# Nanobody substitutions at a helical site on an HNH domain-containing protein

A histidine, able both to pack and to form hydrogen bonds, sat among leucines, a methionine and basic side chains at this largely helical site. The target was an HNH domain-containing protein from Pseudomonadota, possibly a single domain of it, and the binder was a nanobody. All structures and effects on binding were computational predictions, and none was measured.

Target sequence: MPTAIQRHRHQAFQTQSQRCFYCGAPMWETDPSKFAAHFRLSIAEAGHFRCTAEHLVARKDGGKNIGANISAACLFCNRTRHRAANALPSEQFQKKVRQRLKQGKWHPPHILLALHMGISNRPSEE

Starting nanobody: QVQLQESGGGLVQPGGSLRLSCAASGSISDVLSMGWYRQAPGKQRELVAAILISGITFYADSVKGRFTISRDNAKNTVYLQMNSLKPEDTAVYYCTAPRFFSFVSYWGQGTQVTVSS

Predicted structure:
Amino acid sequence: MPTAIQRHRHQAFQTQSQRCFYCGAPMWETDPSKFAAHFRLSIAEAGHFRCTAEHLVARKDGGKNIGANISAACLFCNRTRHRAANALPSEQFQKKVRQRLKQGKWHPPHILLALHMGISNRPSEE
Amino acid sequence: QVQLQESGGGLVQPGGSLRLSCAASGSISDVLSMGWYRQAPGKQRELVAAILISGITFYADSVKGRFTISRDNAKNTVYLQMNSLKPEDTAVYYCTAPRFFSFVSYWGQGTQVTVSS
């Protein structure tokens, strides 16, 4: 049976169109092999894009396991935010990630190009 | 919003060259890459070349050594120089600019490239 956190993560994953809250990269939930094949990544590279539950307010800071506090974030962004003892607030971290992506200093360039190649090639309908 | 204006397509003999242009205007701050896709009749759309905002490039294996993508940051314009053209390069070529946080891509209307004797 999925836990409440797993249900909230999955709901966020679907609401976010399967994209990371921070970096916007596509993610996978349970099986990296189809993801890796689709984006032409190794299994190890695909691992960075595993969907994780991201607490907007960290649990150590009193954050609750409720849907309003849980977003879906890729493993790389989640791990990077929480590596420091004093993780940036989620909004500030998102700004940092976006800035570093624009500078080409977040995901390796070959991975970012691979993700671009695998994203839908249907023209925008809007 | 982002508008993409393509130009440079046409009819050319095998071995010839064409240069495609794609000018981007509007709110381009969240565009991290621009690229060219092509679609031949009855085939799926395929990525031909892409260039990141950092300047790093990618090419499909079928066009490596023959096509060059480049970028003029002052004009917000991406070019695809196509040399040594072959009949199998015949397709509609689309410029695309994926939006980072929505994964909704802007696409040009396409420009026809025809390589035939």

Each candidate was made from the running best, initially the starting nanobody, and compared with it. Target residues are labelled as such; all others belong to the binder, whose binding loops are CDR1, CDR2 and CDR3.

## Aspartate 30 to glutamine, phenylalanine 100 to leucine, phenylalanine 103 to valine

Asp30 in CDR1 formed a salt bridge with target Arg98, while Phe100 and Phe103 in CDR3 rested on target Leu101 and Arg19, respectively. Predicted binding after these substitutions deteriorated. The binder could not be placed reliably, so no contacts explained the loss.

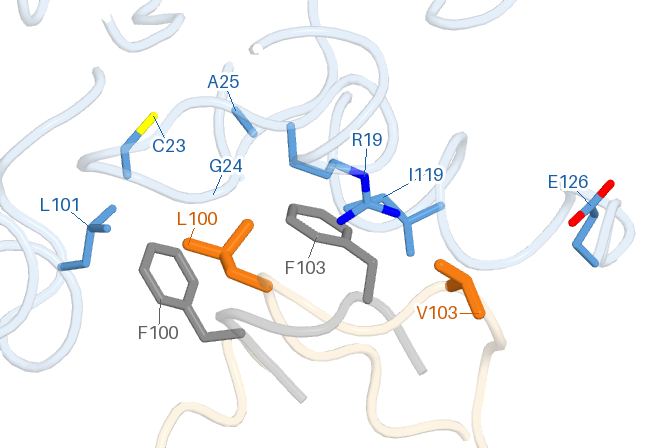
Phenylalanine 100 to leucine and phenylalanine 103 to valine near target Arg19 and Leu101, with old side chains gray, new ones orange and target residues blue. Only one of the repeated predictions is pictured each time, with dashes for its possible hydrogen bonds; the description keeps to bonds found in a majority of the models.

## Serine 33 to lysine, proline 98 to valine, phenylalanine 103 to leucine

Ser33 in CDR1 hydrogen-bonded to target His116, which Pro98 in CDR3 also touched, and Phe103 met target Arg19. On this prediction, the substitutions would make binding weaker. No dependable pose emerged, leaving crowding around the histidine only a conjecture.

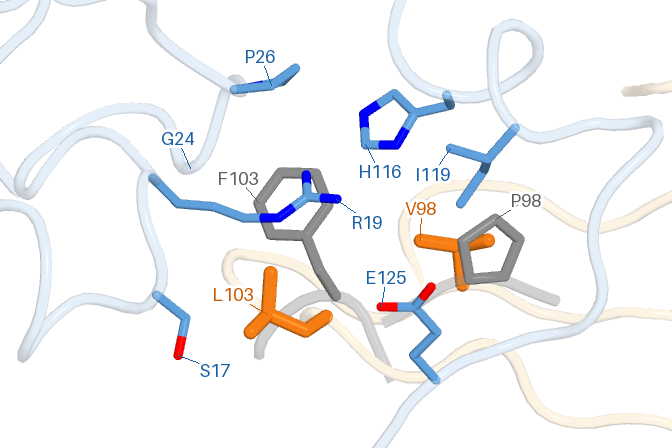
Phenylalanine 103 to leucine and proline 98 to valine, with target Arg19 and His116.

## Proline 98 to serine, phenylalanine 100 to leucine

Pro98 lay against target His116, and Phe100 against target Leu101. This candidate's computed binding was on par with that of the running best. Ser98 kept the histidine contact, and Leu100 reached target Leu101 and Lys102 as Leu32 left that lysine, suggesting an even exchange.

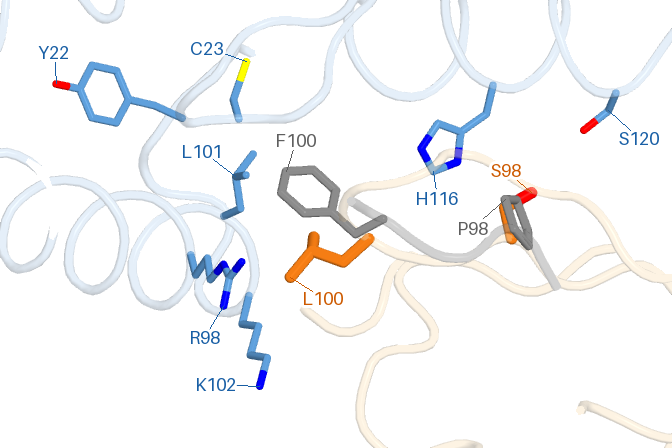
Proline 98 to serine and phenylalanine 100 to leucine, with target Leu101, Lys102 and His116.

## Leucine 32 to isoleucine, phenylalanine 100 to leucine

Leu32 in CDR1 touched target Leu101 and Lys102, sharing the former with Phe100. With these substitutions, the modelled association seemed to hold. Those contacts survived and Ile32 added target His116, so similar hydrophobic side chains appeared interchangeable here.

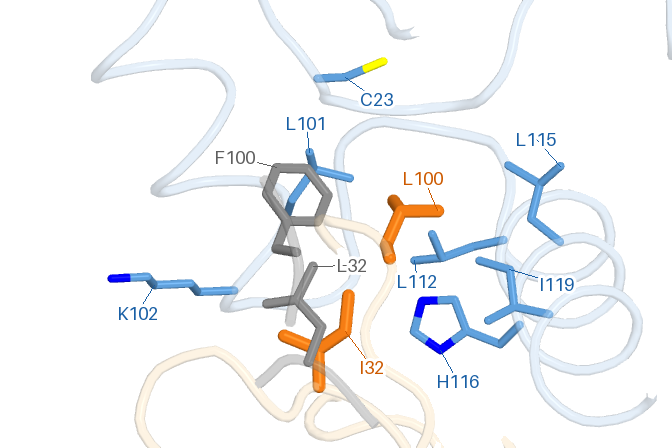
Leucine 32 to isoleucine and phenylalanine 100 to leucine, with target Leu101, Lys102 and His116.

## Arginine 99 to lysine, phenylalanine 100 to leucine

Arg99 in CDR3 had no consistent partner, while Phe100 met target Leu101. Predicted binding afterwards remained comparable. Lys99 kept the charge and stayed unengaged, and Leu100 contacted target Gly24 and Leu101, apparently standing in adequately for the ring.

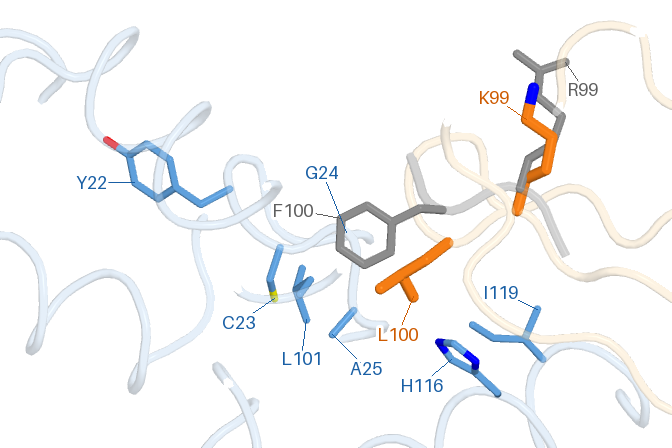
Arginine 99 to lysine and phenylalanine 100 to leucine, with target Gly24 and Leu101.

## Aspartate 30 to glutamate, serine 33 to alanine, phenylalanine 100 to leucine

Asp30 paired with target Arg98, Ser33 bonded to target His116, and Phe100 touched target Leu101. On this prediction, the substitutions would leave binding about the same. In a shifted pose, Glu30 lost the salt bridge, Ala33 grazed target Leu113, and Leu100 met target Leu101 and Lys102. Neither original polar contact seemed indispensable.

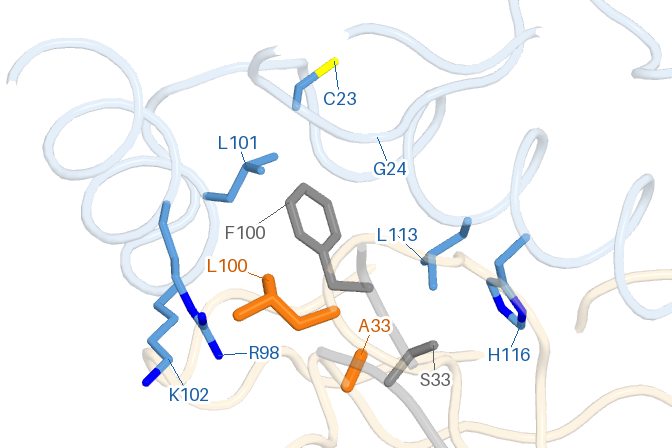
Serine 33 to alanine and phenylalanine 100 to leucine, with target Leu101, Leu113 and His116.

## Leucine 32 to glutamate, phenylalanine 103 to serine

Leu32 lay against target Leu101 and Lys102, and Phe103 against target Arg19. This variant's predicted binding was level with the running best. The binder shifted, Glu32 kept only the lysine, and Ser103 disengaged. Phe100 may have compensated, gaining target Leu115 and Ile119 and hydrogen-bonding through its backbone to target Arg19.

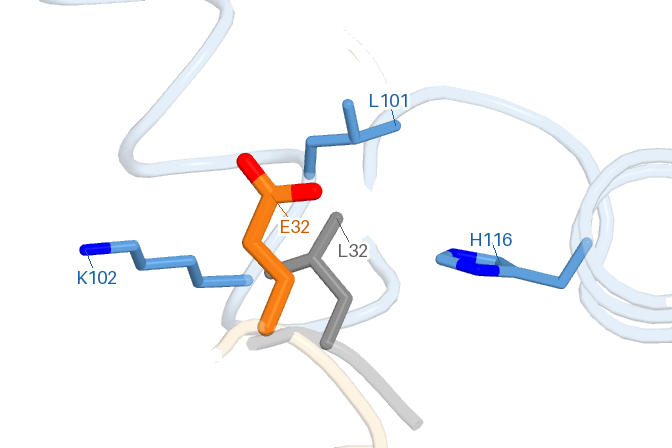
Leucine 32 to glutamate, with target Leu101, Lys102 and His116.

## Serine 29 to arginine, phenylalanine 58 to lysine

Ser29 in CDR1 brushed target Lys102, and Phe58 in CDR2 covered target Leu113 and Met117. With these substitutions, the computed association seemed to hold. Arg29 found no stable partner, while Lys58 retained only the leucine, its aliphatic stem perhaps replacing part of the ring.

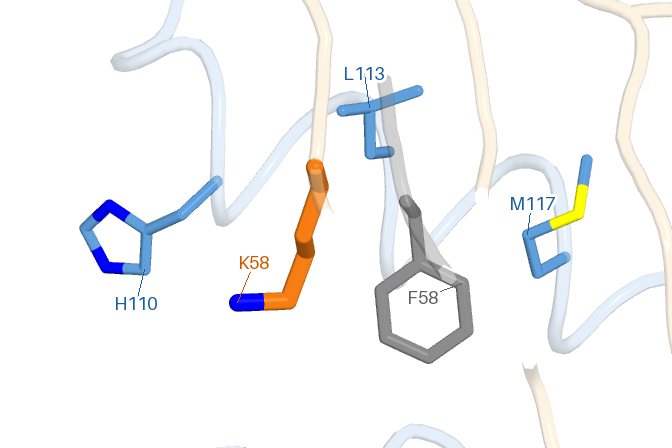
Phenylalanine 58 to lysine, with target His110, Leu113 and Met117.

## Serine 29 to aspartate, leucine 32 to tryptophan, phenylalanine 101 to aspartate

Ser29 grazed target Lys102, Leu32 touched target Leu101 and Lys102, and Phe101 in CDR3 leaned on target Arg98. Predicted binding afterwards remained comparable. In a shifted pose, the Asp29 backbone bonded to target Lys102, Trp32 met target Leu112 and Leu113, and Asp101 formed a salt bridge with target Arg98. Lost hydrophobic contacts at Leu47 and Leu52 may have offset the gains.

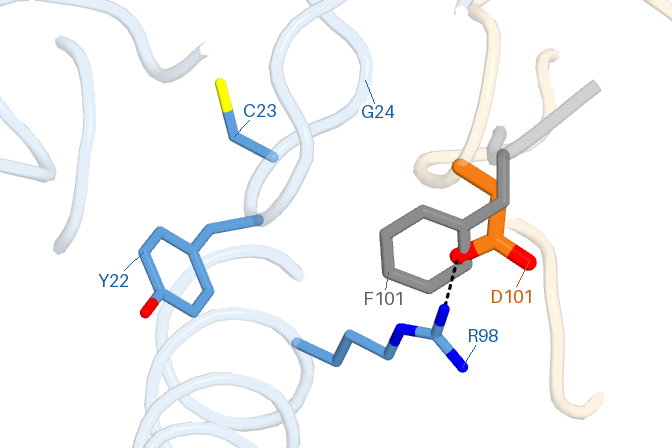
Phenylalanine 101 to aspartate, with target Cys23 and Arg98.

## Serine 29 to isoleucine, phenylalanine 101 to leucine

Ser29 scarcely reached target Lys102, while Phe101 rested on target Arg98. On this prediction, the pair would make little difference to binding. The pose moved, Ile29 had no lasting contact, and Leu101 kept the arginine, suggesting that this contact needed no ring.

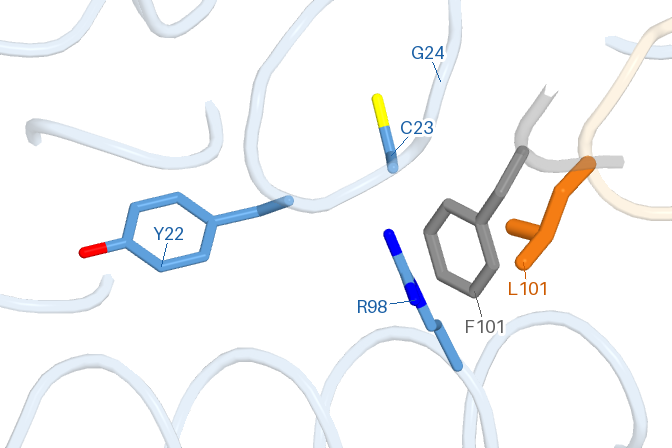
Phenylalanine 101 to leucine, with target Cys23 and Arg98.

## Valine 31 to phenylalanine, phenylalanine 100 to leucine, phenylalanine 103 to tyrosine

Val31 in CDR1 had no regular partner; Phe100 and Phe103 met target Leu101 and Arg19, respectively. This candidate's predicted binding was stronger than that of the running best, and all three substitutions were carried forward. Phe31 stayed unengaged, while Leu100 and Tyr103 only brushed the former partners. Phe58 gained target Pro109 and Pro98 gained target Ile119, but Leu32 and Leu52 lost some packing. These contacts did not clearly explain the improvement.

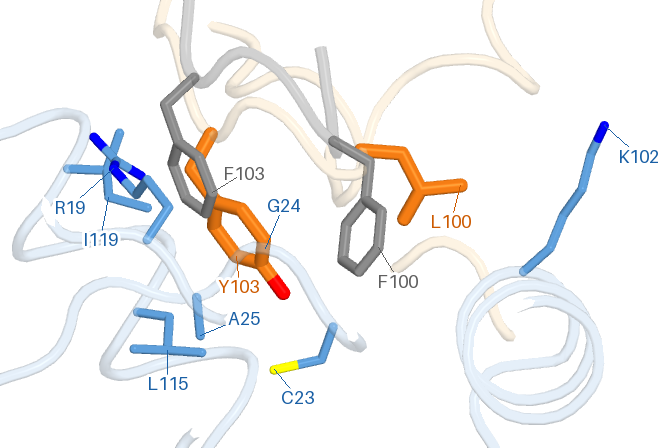
Phenylalanine 103 to tyrosine and phenylalanine 100 to leucine, with target Arg19, Gly24 and Lys102.

## Serine 54 to leucine, leucine 100 to arginine

Ser54 in CDR2 skimmed target Gln103 and Gly104, and Leu100 grazed target Leu101. With these substitutions, the modelled association seemed to hold. The binder adopted a different pose, with Leu54 against target Arg98 and Arg100 just reaching target Ser17 and Arg19, so the tie probably said little about tolerance within the previous pose.

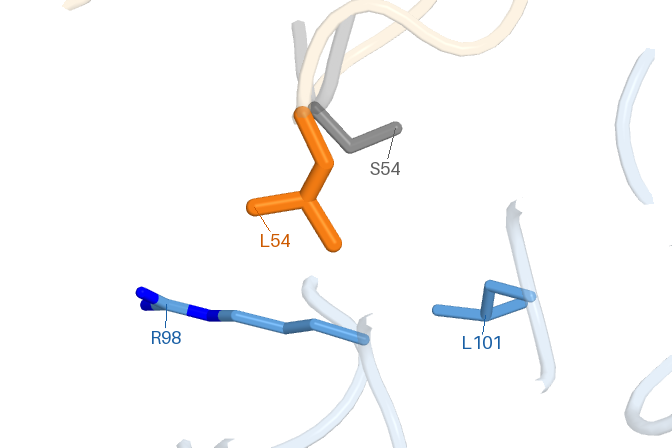
Serine 54 to leucine, with target Arg98 and Leu101 and the old binder overlaid on the new pose.

## Serine 54 to glutamine, serine 102 to arginine, tyrosine 103 to phenylalanine

Ser54 skimmed target Gln103 and Gly104. In CDR3, the Ser102 backbone bonded to target Arg19, which Tyr103 brushed. Predicted binding after the substitutions deteriorated. Gln54 met target Gly104, and the Arg102 and Phe103 backbones both bonded to target Arg19. Positive charge near that arginine, or the missing hydroxyl, may have been costly.

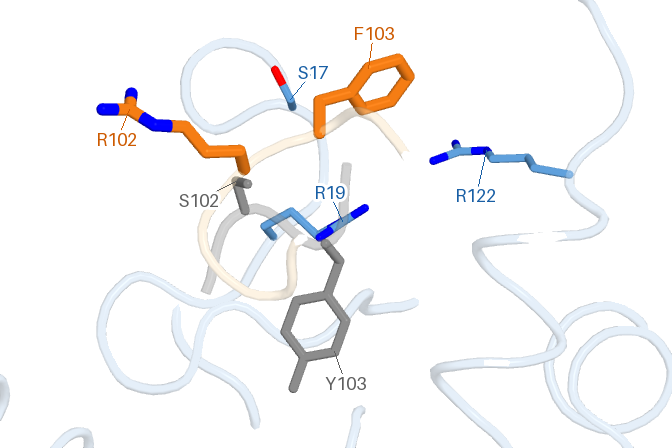
Serine 102 to arginine and tyrosine 103 to phenylalanine, with target Arg19 and Arg122 and the old binder overlaid on the new pose.

## Serine 33 to alanine, proline 98 to serine

Ser33 touched and hydrogen-bonded to target His116, while Pro98 lay against target His116 and Ile119. On this prediction, the pair would make binding far stronger, and both were carried forward.

The pose shifted, placing Ala33 on target Met117, whose backbone bonded to framework Tyr37. Ser98, Tyr103 and the Arg99 backbone all hydrogen-bonded to target His116. Replacing proline plausibly freed the loop and supplied a polar partner, while alanine suited the nonpolar methionine. Each substitution had appeared in an earlier neutral candidate, so the gain may have required both, or the newer background.

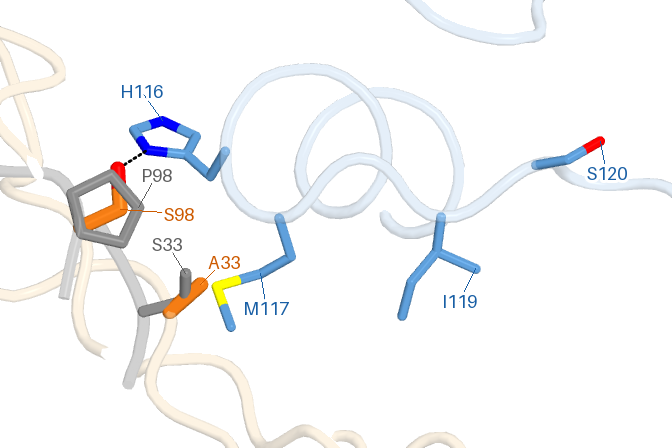
Serine 33 to alanine and proline 98 to serine, with target His116, Met117 and Ile119.

## Serine 54 to threonine, tyrosine 103 to leucine

Ser54 still skimmed target Gln103 and Gly104. Tyr103 now nestled among target Arg19, Gly24, Ala25, Pro26, Leu115 and His116, bonding to the last. This candidate's computed binding was weaker than that of the running best. Thr54 made only glancing contacts. Leu103 gained target Ile119 but lost target Gly24, Ala25 and the hydrogen bond, and Arg99 also lost its bond. Removing tyrosine seemed the likelier cause, though it was not tested alone.

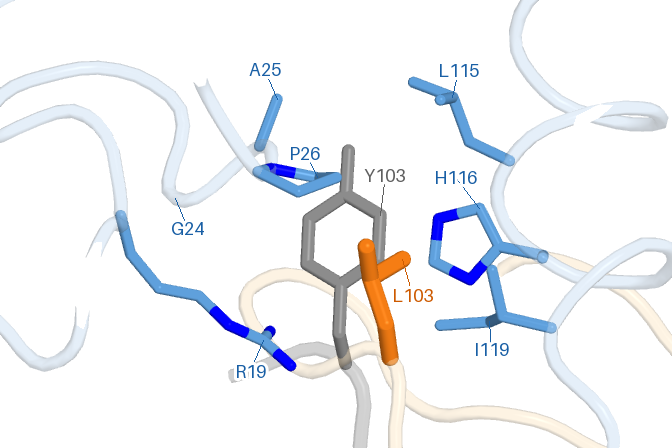
Tyrosine 103 to leucine, with target Arg19, Gly24, Ala25 and His116.

## Leucine 32 to alanine, serine 105 to lysine

Leu32 contacted target Leu112 and His116, and Ser105 in CDR3 grazed that histidine. With these substitutions, the predicted association seemed to improve, and both were kept. Ala32 retained the histidine, and Lys105 hydrogen-bonded to the backbone of target Met117, although Arg99 lost its bond. Lysine's reach or alanine's smaller bulk could have helped; their effects were not separated.

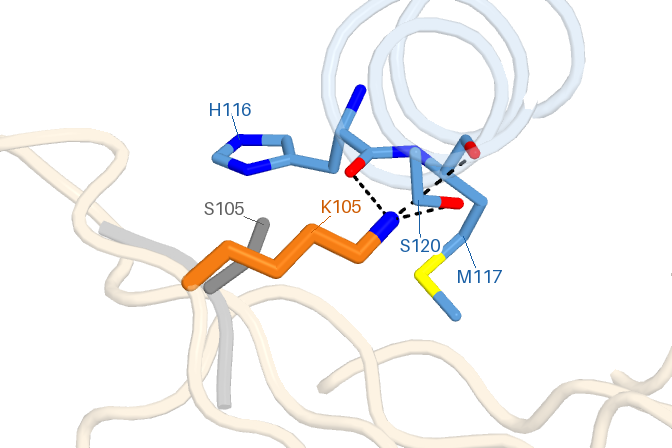
Serine 105 to lysine, with target His116, Met117 and Ser120.

## The final design and the target's preferences

The overall best carried Phe31, Ala32, Ala33, Ser98, Leu100, Tyr103 and Lys105. Its predicted binding was far stronger than the starting nanobody's, and its interface was confidently modelled.

Final nanobody: QVQLQESGGGLVQPGGSLRLSCAASGSISDFAAMGWYRQAPGKQRELVAAILISGITFYADSVKGRFTISRDNAKNTVYLQMNSLKPEDTAVYYCTASRLFSYVKYWGQGTQVTVSS

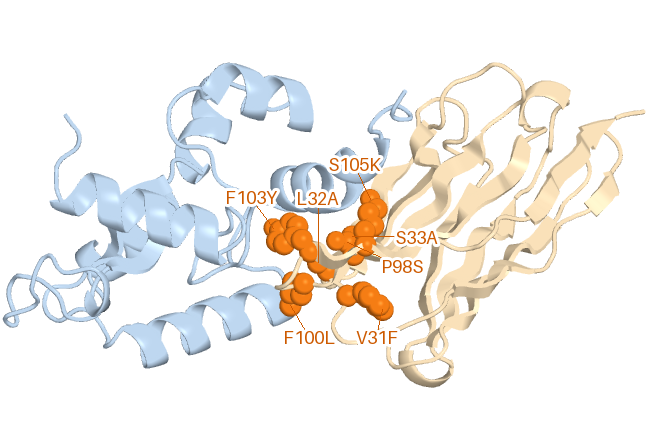
The final complex, with the target pale blue, the binder pale orange and side chains differing from the start as orange spheres.

The predictions favored a binder organized around target His116 and Met117. The histidine was best served by hydroxyl-bearing partners: a small serine at 98, and a tyrosine at 103 whose ring also covered the neighboring target loop. Alanines suited positions 32 and 33, while Tyr37 and the long, polar Lys105 reached the methionine's backbone. These preferences emerged in combinations, so none was established singly.

Hydrophobic side chains completed the interface. Leu52, Ile56 and Phe58 covered the patch formed by target Pro109 and Leu113, while Ile53, Leu100 and Phe101 lay along target Arg98, Leu101 and Lys102. Positions 58, 100 and 101 tolerated change, and salt bridges to target Arg98 brought no evident advantage. The predictions disfavored combinations that replaced Tyr103, put an aliphatic residue at 103, placed arginine at 102, or set lysine at 33 together with valine at 98.